Reading the interface of a minibinder for ETT1

The binder covers a helical surface of Enhancer of translation termination 1 (ETT1) from Yarrowia lipolytica, where leucines and valines lie among charged and polar side chains. It has 98 residues and meets this surface mainly through its second helix. All structures and outcomes here are computed rather than measured, so experiments might disagree.

Target sequence: MAKRPLGLNKANKSKKKKLDSAEKAEKAVAKEISPENDESAEPAPALTLDADEEDDMGQLESLYKNWTSSERDSPRILHGVVHECDSLLQKAKGEGLPARFHEIYAASLLDLAEFADKKKPVKKKKVKSDDVAPETSDMFVDAALERVETGLEQYPEDAGLLFVKSRALKQDIDEKMSAVSKEERKETAKKMISQLNKILEVFKLAQKHASTVTPAQLDVVEELIELSGALESVVKQSDISETTLVACEKFYNEILASEKDENTVKKAHRGVGTCKMIVADSLLDLLDDDDEDNDDTVELAKKNLKAAIEHFQKSETDEDGEFMVTLAETMIQYGNLFETESDDQKKWYGEAVKRLRQAQRLGVGKYDEMILELEDD

Starting binder: SKERIHELMFKLRKLLERIAQLAEKIEELAKEGDPETVRELHIKITDLEMRLYLLAYLIINLIYHGSPEEVEELEQEIERLEDEIQKLEEELEQLSKE

The two are predicted to dock like this:
Amino acid sequence: MAKRPLGLNKANKSKKKKLDSAEKAEKAVAKEISPENDESAEPAPALTLDADEEDDMGQLESLYKNWTSSERDSPRILHGVVHECDSLLQKAKGEGLPARFHEIYAASLLDLAEFADKKKPVKKKKVKSDDVAPETSDMFVDAALERVETGLEQYPEDAGLLFVKSRALKQDIDEKMSAVSKEERKETAKKMISQLNKILEVFKLAQKHASTVTPAQLDVVEELIELSGALESVVKQSDISETTLVACEKFYNEILASEKDENTVKKAHRGVGTCKMIVADSLLDLLDDDDEDNDDTVELAKKNLKAAIEHFQKSETDEDGEFMVTLAETMIQYGNLFETESDDQKKWYGEAVKRLRQAQRLGVGKYDEMILELEDD
Amino acid sequence: SKERIHELMFKLRKLLERIAQLAEKIEELAKEGDPETVRELHIKITDLEMRLYLLAYLIINLIYHGSPEEVEELEQEIERLEDEIQKLEEELEQLSKE
């Protein structure tokens, strides 16, 4: 057994991995929060040209494509999309809009939540300024769920709406968990765990009705896996044999058996690896100071970390420095379970150092001190 | 009751050894077998392995917090998994004869 663990804190690793991915996309977008350059000096002449009244959805699709094709660092694009959605809603005068309208509207509201302030935990009621524009991240998520349900009333089997619903439900759990006090976390987590299977069921239903599954759509399942592990770590009592974790891993293995798209396959490998890490973390959390020599538990954890590393290596690219850090951290955790100074520990620390150096060359983090410690005999 | 928990862990480790043996046989079958059949067997093996590891977590947790009802539930689940493993061993043995 390694006498002294090296590397990053386990809880920080799990949160950092999830947070870094979201922040990376968010940071690329957020630098324009308070520009107030008045663009009225240039008229918007193309707005009315070539657009006919029957192609209002075409205009909305074009605006949304500007967002999805961009670095996603400008909430102004999203505000433009939402304003166009509001305009089309008023124009419809209670007539149904197509499923794609509701999908774009809800997805844009969800994306706006990433730029909004978090809900404050103190519940002192202040004077509401009016109706109703969402101001906090949880309000944007609630608005997106309401929009999705409105669309699903007319289009109950629409795959696009169901995919957005799965995203919104997962993000709603994040909002609820971030808003509770320490004293409420365990009880709230128990409630949220029971909802995870429902979210996966919504996602599977969307897949059933869809003609394709994209790597971006699979992000929700990866997030469900990570969230399942985080919630179970808080509760420490869940029935793991019936958890979303088992269902998600099986789902990704089915994808690995059937899908040919390289990026989809890599996402599935990352998903399985994350499941293996969560199992290992759970096993290692059971180690008691009174029972330092629980060799069975450590051996089971080592097998899961080894499997996680193998899957992560299959999802590795030369361009994703953030993931190289994740893989390196997993390799350090695995190395920590070997005897101090053993050949196996040195091997896995060496593999981690390779990834940390590559991540630094890509501009991701600074690891010189950690590298020195891992290489120190 | 600690004796039952240790017995469950022993049985579980034996099931994991059988899974490892199945995985080796599947790799041998992959050299000549139908690729889709091999992939389906691999999915079944990885699912069983995952369920066994999570069951190991629950058994170890019982050492510290368990009740008799929870032990009995785990015993039943282990028996179900053993049956699934045996069926898979029989299926793989039949494929090996071809």

Each variant mutates the reference, meaning the best binder so far, and is compared with it.

We begin with I to N at position 63, a loop residue with no consistent target contact. What's the binding verdict?

Prediction: Favorable, with stronger binding expected. N63 grazes target D291, and binder I43 gains contact with target K250. A polar amide may suit this acidic neighborhood better than isoleucine. This variant becomes the reference.

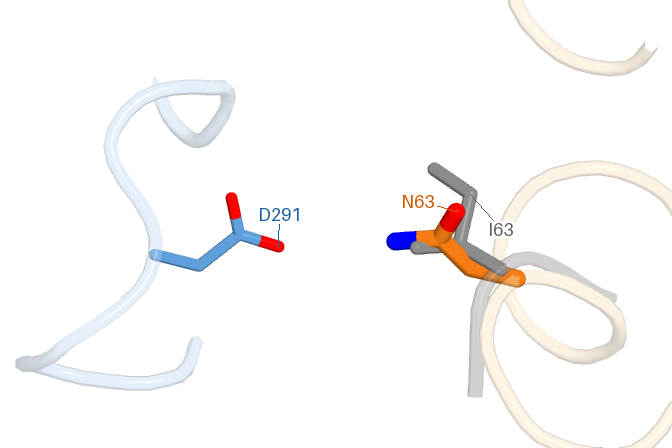
I to N at position 63 near target D291, with the old side chain gray, the new one orange and target residues blue. In every panel, a dashed line is a polar contact in that particular model; some don't hold up in repeat predictions, and the text doesn't count them.

Take H to Y at position 6 with Y to L at position 57. In the first helix, H6 hydrogen bonds to target D293; in the second, Y57 rests against target S238, S282, L283 and L286. How does this variant compare?

Prediction: It probably matches the reference, which stays. Y6 has no regular partner, and L57 keeps only target S282 and L283. Gains elsewhere, including binder M50 against target K276, may offset the losses.

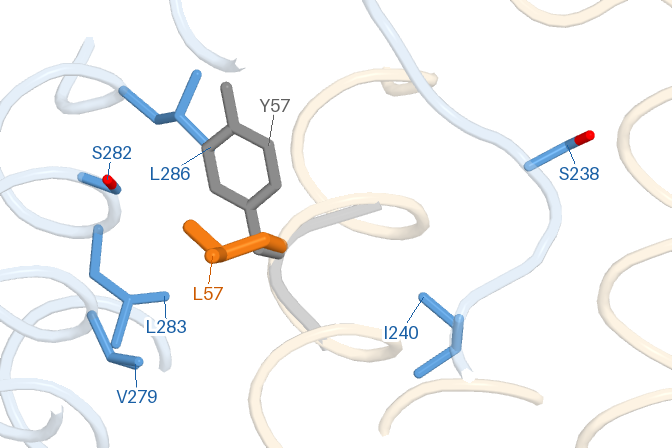
Y to L at position 57, with target S238, S282, L283 and L286.

Now pair H to K at position 6 with Y to S at position 53. H6 bonds to target D293, while Y53, in the second helix, lies against target L300 and N304. Is binding increased, decreased or unchanged?

Prediction: About unchanged, so the reference stays. However, the binder is modelled in a different pose, with S53 hydrogen bonding to target H79 and H83 and K6 lacking a stable contact. The tie therefore cannot show that Y53 is dispensable at the original site.

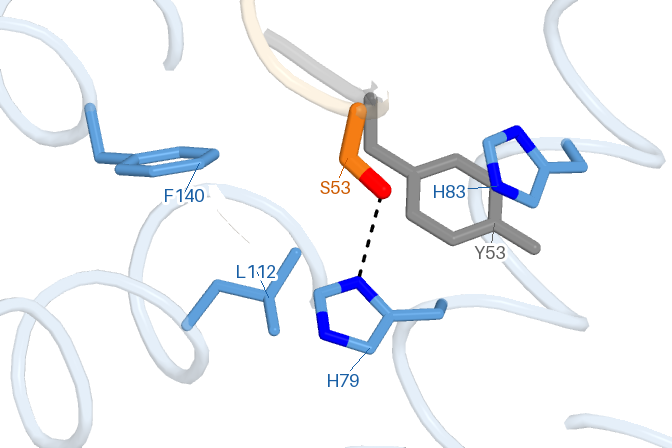
Y to S at position 53, with the old binder overlaid on the new pose near target H79 and H83.

Consider R to F at position 39 with Y to T at position 57, both in the second helix. R39 touches target A257 and hydrogen bonds to its backbone; Y57 covers the patch around target L283. What's the verdict?

Prediction: Unfavorable, with much weaker binding expected, and neither mutation is kept. The binder cannot be placed reliably. Losing a hydrogen bond and a broad aromatic surface may loosen two separate parts of the helix, but neither mutation can be blamed alone.

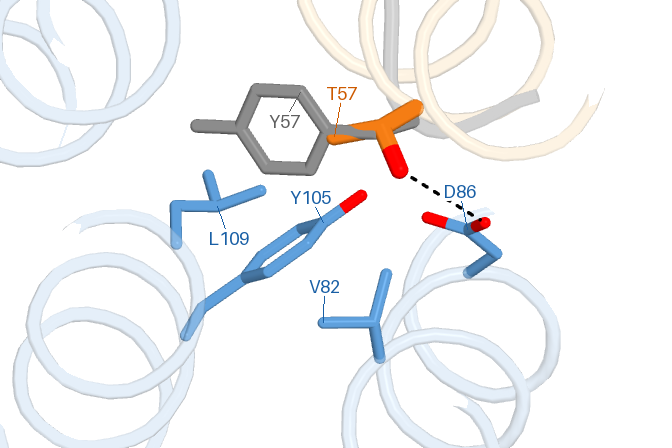
Y to T at position 57, with the old binder overlaid on the new pose near target V82, D86, Y105 and L109.

Next come H to R at position 6 and L to K at position 58. H6 bonds to target D293, and L58, in the second helix, touches target I240. How does the pair fare?

Prediction: It probably outperforms the reference, and both mutations carry forward. R6 forms a salt bridge with target E292, and K58 lies against target E242, forming another. Positive charges plausibly suit these acidic spots, though their separate contributions are unknown.

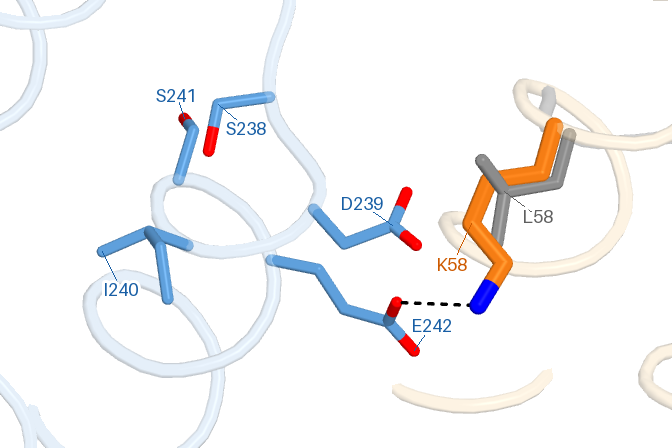
L to K at position 58, with target S238 through E242.

In the second helix, D47 sits against target K250. Does D to M at position 47 increase binding, decrease it or leave it unchanged?

Prediction: Greatly decreased, and the reference stands. No dependable binding arrangement emerges. Methionine removes a negative charge beside a lysine, which may explain the loss.

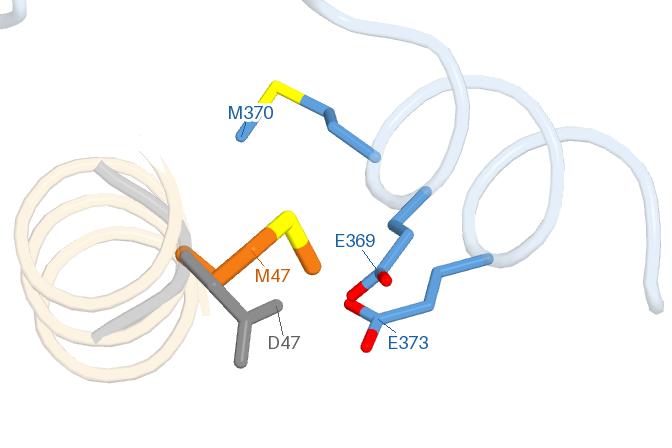
D to M at position 47, with the old binder overlaid on the new pose near target E369, M370 and E373.

What's the verdict on D to Y at position 47, replacing that same neighbor of target K250 with an aromatic ring?

Prediction: Unfavorable, with far weaker binding expected, so D47 stays. The binder's placement is again uncertain. Two different neutral side chains fare badly, suggesting that charge matters here, although bulk could contribute.

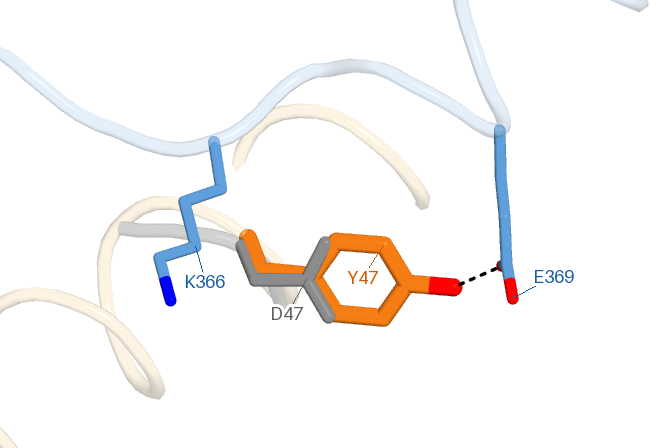
D to Y at position 47, with the old binder overlaid on the new pose near target K366 and E369.

How does D to E at position 47, lengthening the side chain beside target K250 by one carbon, compare with the reference?

Prediction: It probably outperforms the reference slightly, and replaces it. E47 forms a salt bridge with target K250 and reaches target V246. Binder Y53 gains contact with target V279, while binder K58 loses its packing against target E242. The extra length seems to position the charge better.

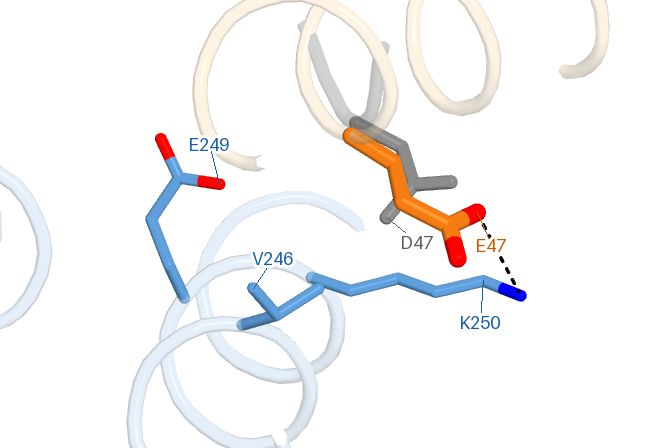
D to E at position 47, with target V246, E249 and K250.

Late in the second helix, try I to Y at position 60 with N to S at position 61. Both original residues touch target L286, and I60 also meets target T297. Does binding rise, fall or hold?

Prediction: Essentially unchanged, and neither mutation is kept. Y60 contacts target D293, D296 and L300, hydrogen bonding to D296, while S61 stays on target L286. One set of contacts appears to replace another of similar worth.

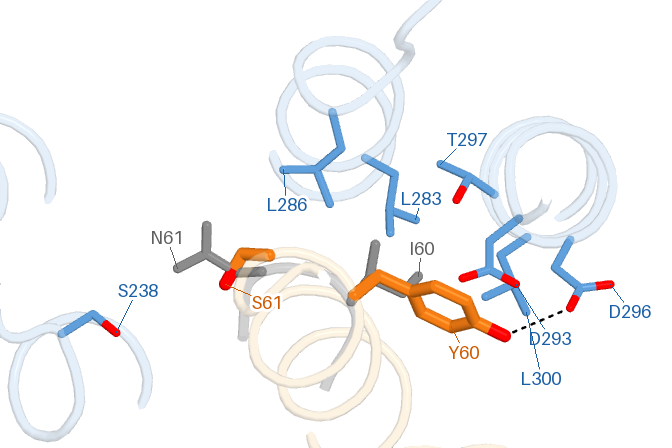
I to Y at position 60 and N to S at position 61, with target L286, D293, D296, T297 and L300.

Take T to L at position 46 with Y to F at position 64. T46, in the second helix, hydrogen bonds to target N253, as loop residue Y64 does to target D293. What's the verdict?

Prediction: Indifferent, with no real change expected, so the reference stays. L46 leans on target N253, and F64 has no lasting contact. A new salt bridge between binder R6 and target D293 may help compensate for the lost hydrogen bonds.

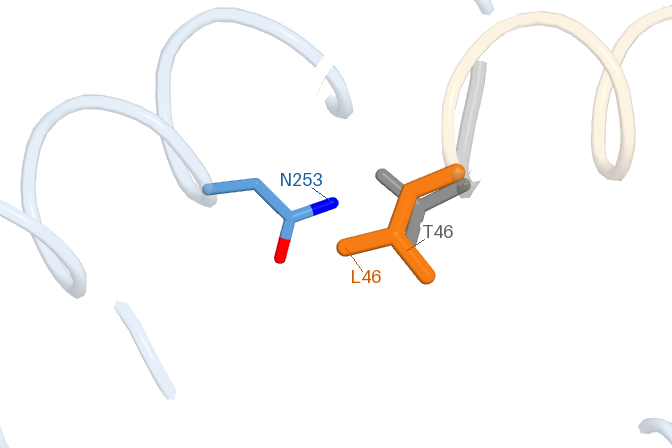
T to L at position 46, with target N253.

Now combine R to M at position 13 with T to V at position 46. R13, in the first helix, only brushes target D296 and L300, while T46 bonds to target N253. How does this compare?

Prediction: It probably matches the reference and is set aside. M13 lies against target E299 and L300, and V46 against target N253. Again, the hydroxyl at binder position 46 seems inessential.

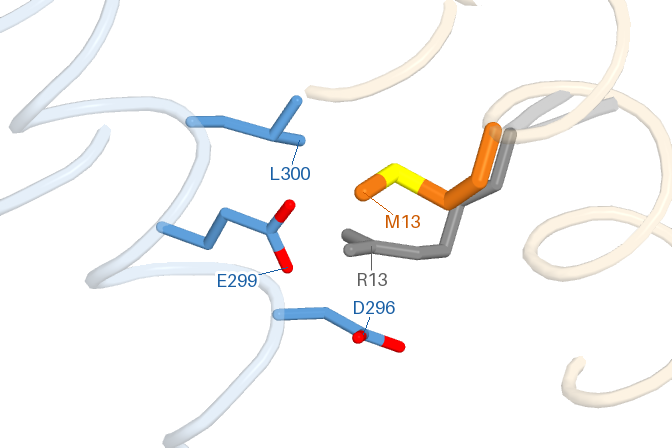
R to M at position 13, with target D296, E299 and L300.

Pair T to L at position 46 with R to Y at position 51, also in the second helix. T46 bonds to target N253, and R51 touches target V246. Is binding increased, decreased or unchanged?

Prediction: Slightly increased, making this the reference. L46 and Y51 pack against those same partners, while binder Y64 loses its hydrogen bond to target D293. A ring may suit the valine better than arginine does, but Y51 is never tested alone, so the credit belongs to the pair.

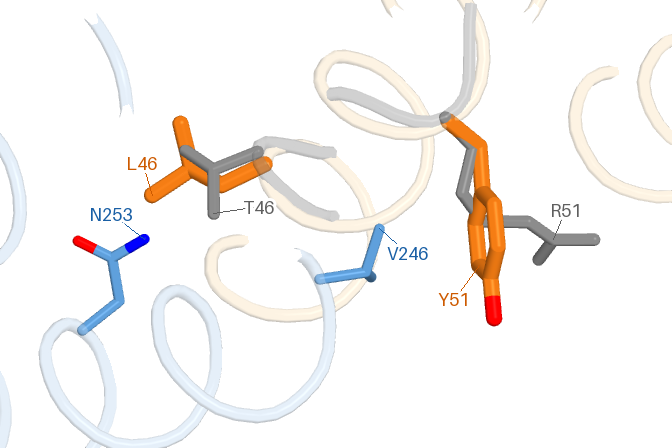
T to L at position 46 and R to Y at position 51, with target V246 and N253.

Midway along the second helix, M50 nestles against target V246, E249, C275 and V279. What's the verdict on M to R at position 50?

Prediction: Unfavorable, with much weaker binding expected, so M50 stays. R50 keeps much of the packing and forms salt bridges with target E242 and E249, but binder K58 loses its bridge to E242. Burying a charge among nonpolar side chains probably costs more than the new bridges repay.

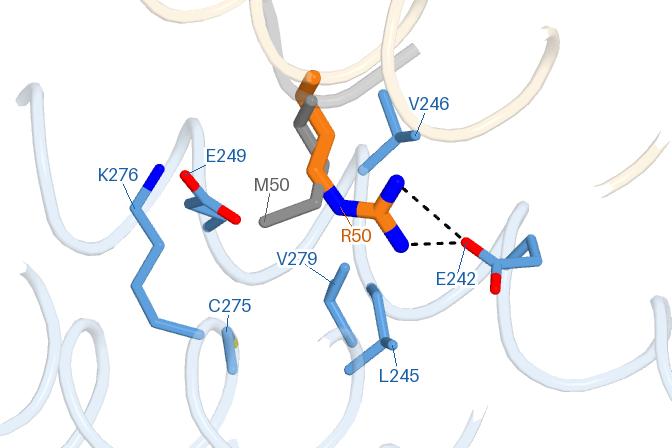
M to R at position 50, with target E242, V246, E249, C275 and V279.

Earlier in that helix, I43 spans target K250, N253 and E254. How does I to R at position 43 compare?

Prediction: It probably underperforms the reference and is dropped. R43 retains only target E254, and binder R39 loses its packing against target A257. Compact, branched isoleucine seems to fit this surface better than long, flexible arginine.

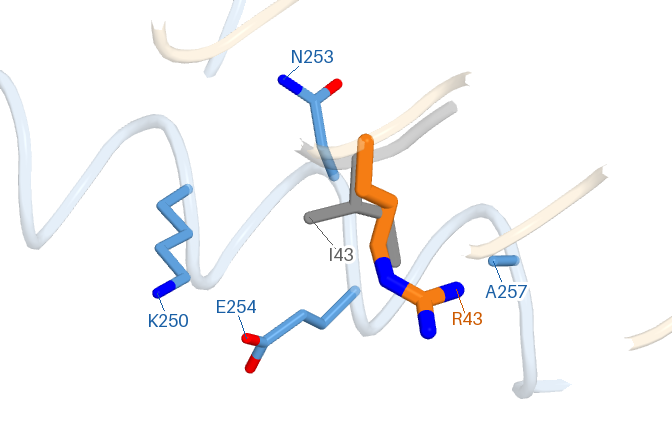
I to R at position 43, with target K250, N253, E254 and A257.

The best design overall carries R6, L46, E47, Y51, K58 and N63. It is predicted to bind far better than the start, with a confidently modelled interface.

Final binder: SKERIRELMFKLRKLLERIAQLAEKIEELAKEGDPETVRELHIKILELEMYLYLLAYKIINLNYHGSPEEVEELEQEIERLEDEIQKLEEELEQLSKE

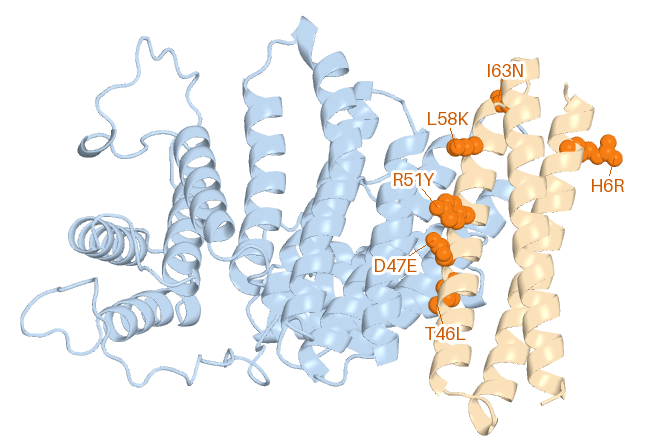
The final complex, with the target pale blue, the binder pale orange and side chains that differ from the start as orange spheres.

What, then, does ETT1 want from a binder? The predictions favor a helix with nonpolar M50 against target V246 and V279, branched I43 beside target N253, and an acid at position 47, preferably glutamate, facing target K250. Binder Y53, Y57 and I60 extend the packing across target L283, L286 and L300, although leucine at 57 and tyrosine at 60 are tolerated in the combinations tried.

Around that center, the predictions favor polar N63 in the binder's loop, the positive pair R6 and K58 near target acids and, slightly, L46 together with Y51. They disfavor bulky neutral residues at binder position 47, arginine at 43 or 50, and phenylalanine at 39 combined with threonine at 57.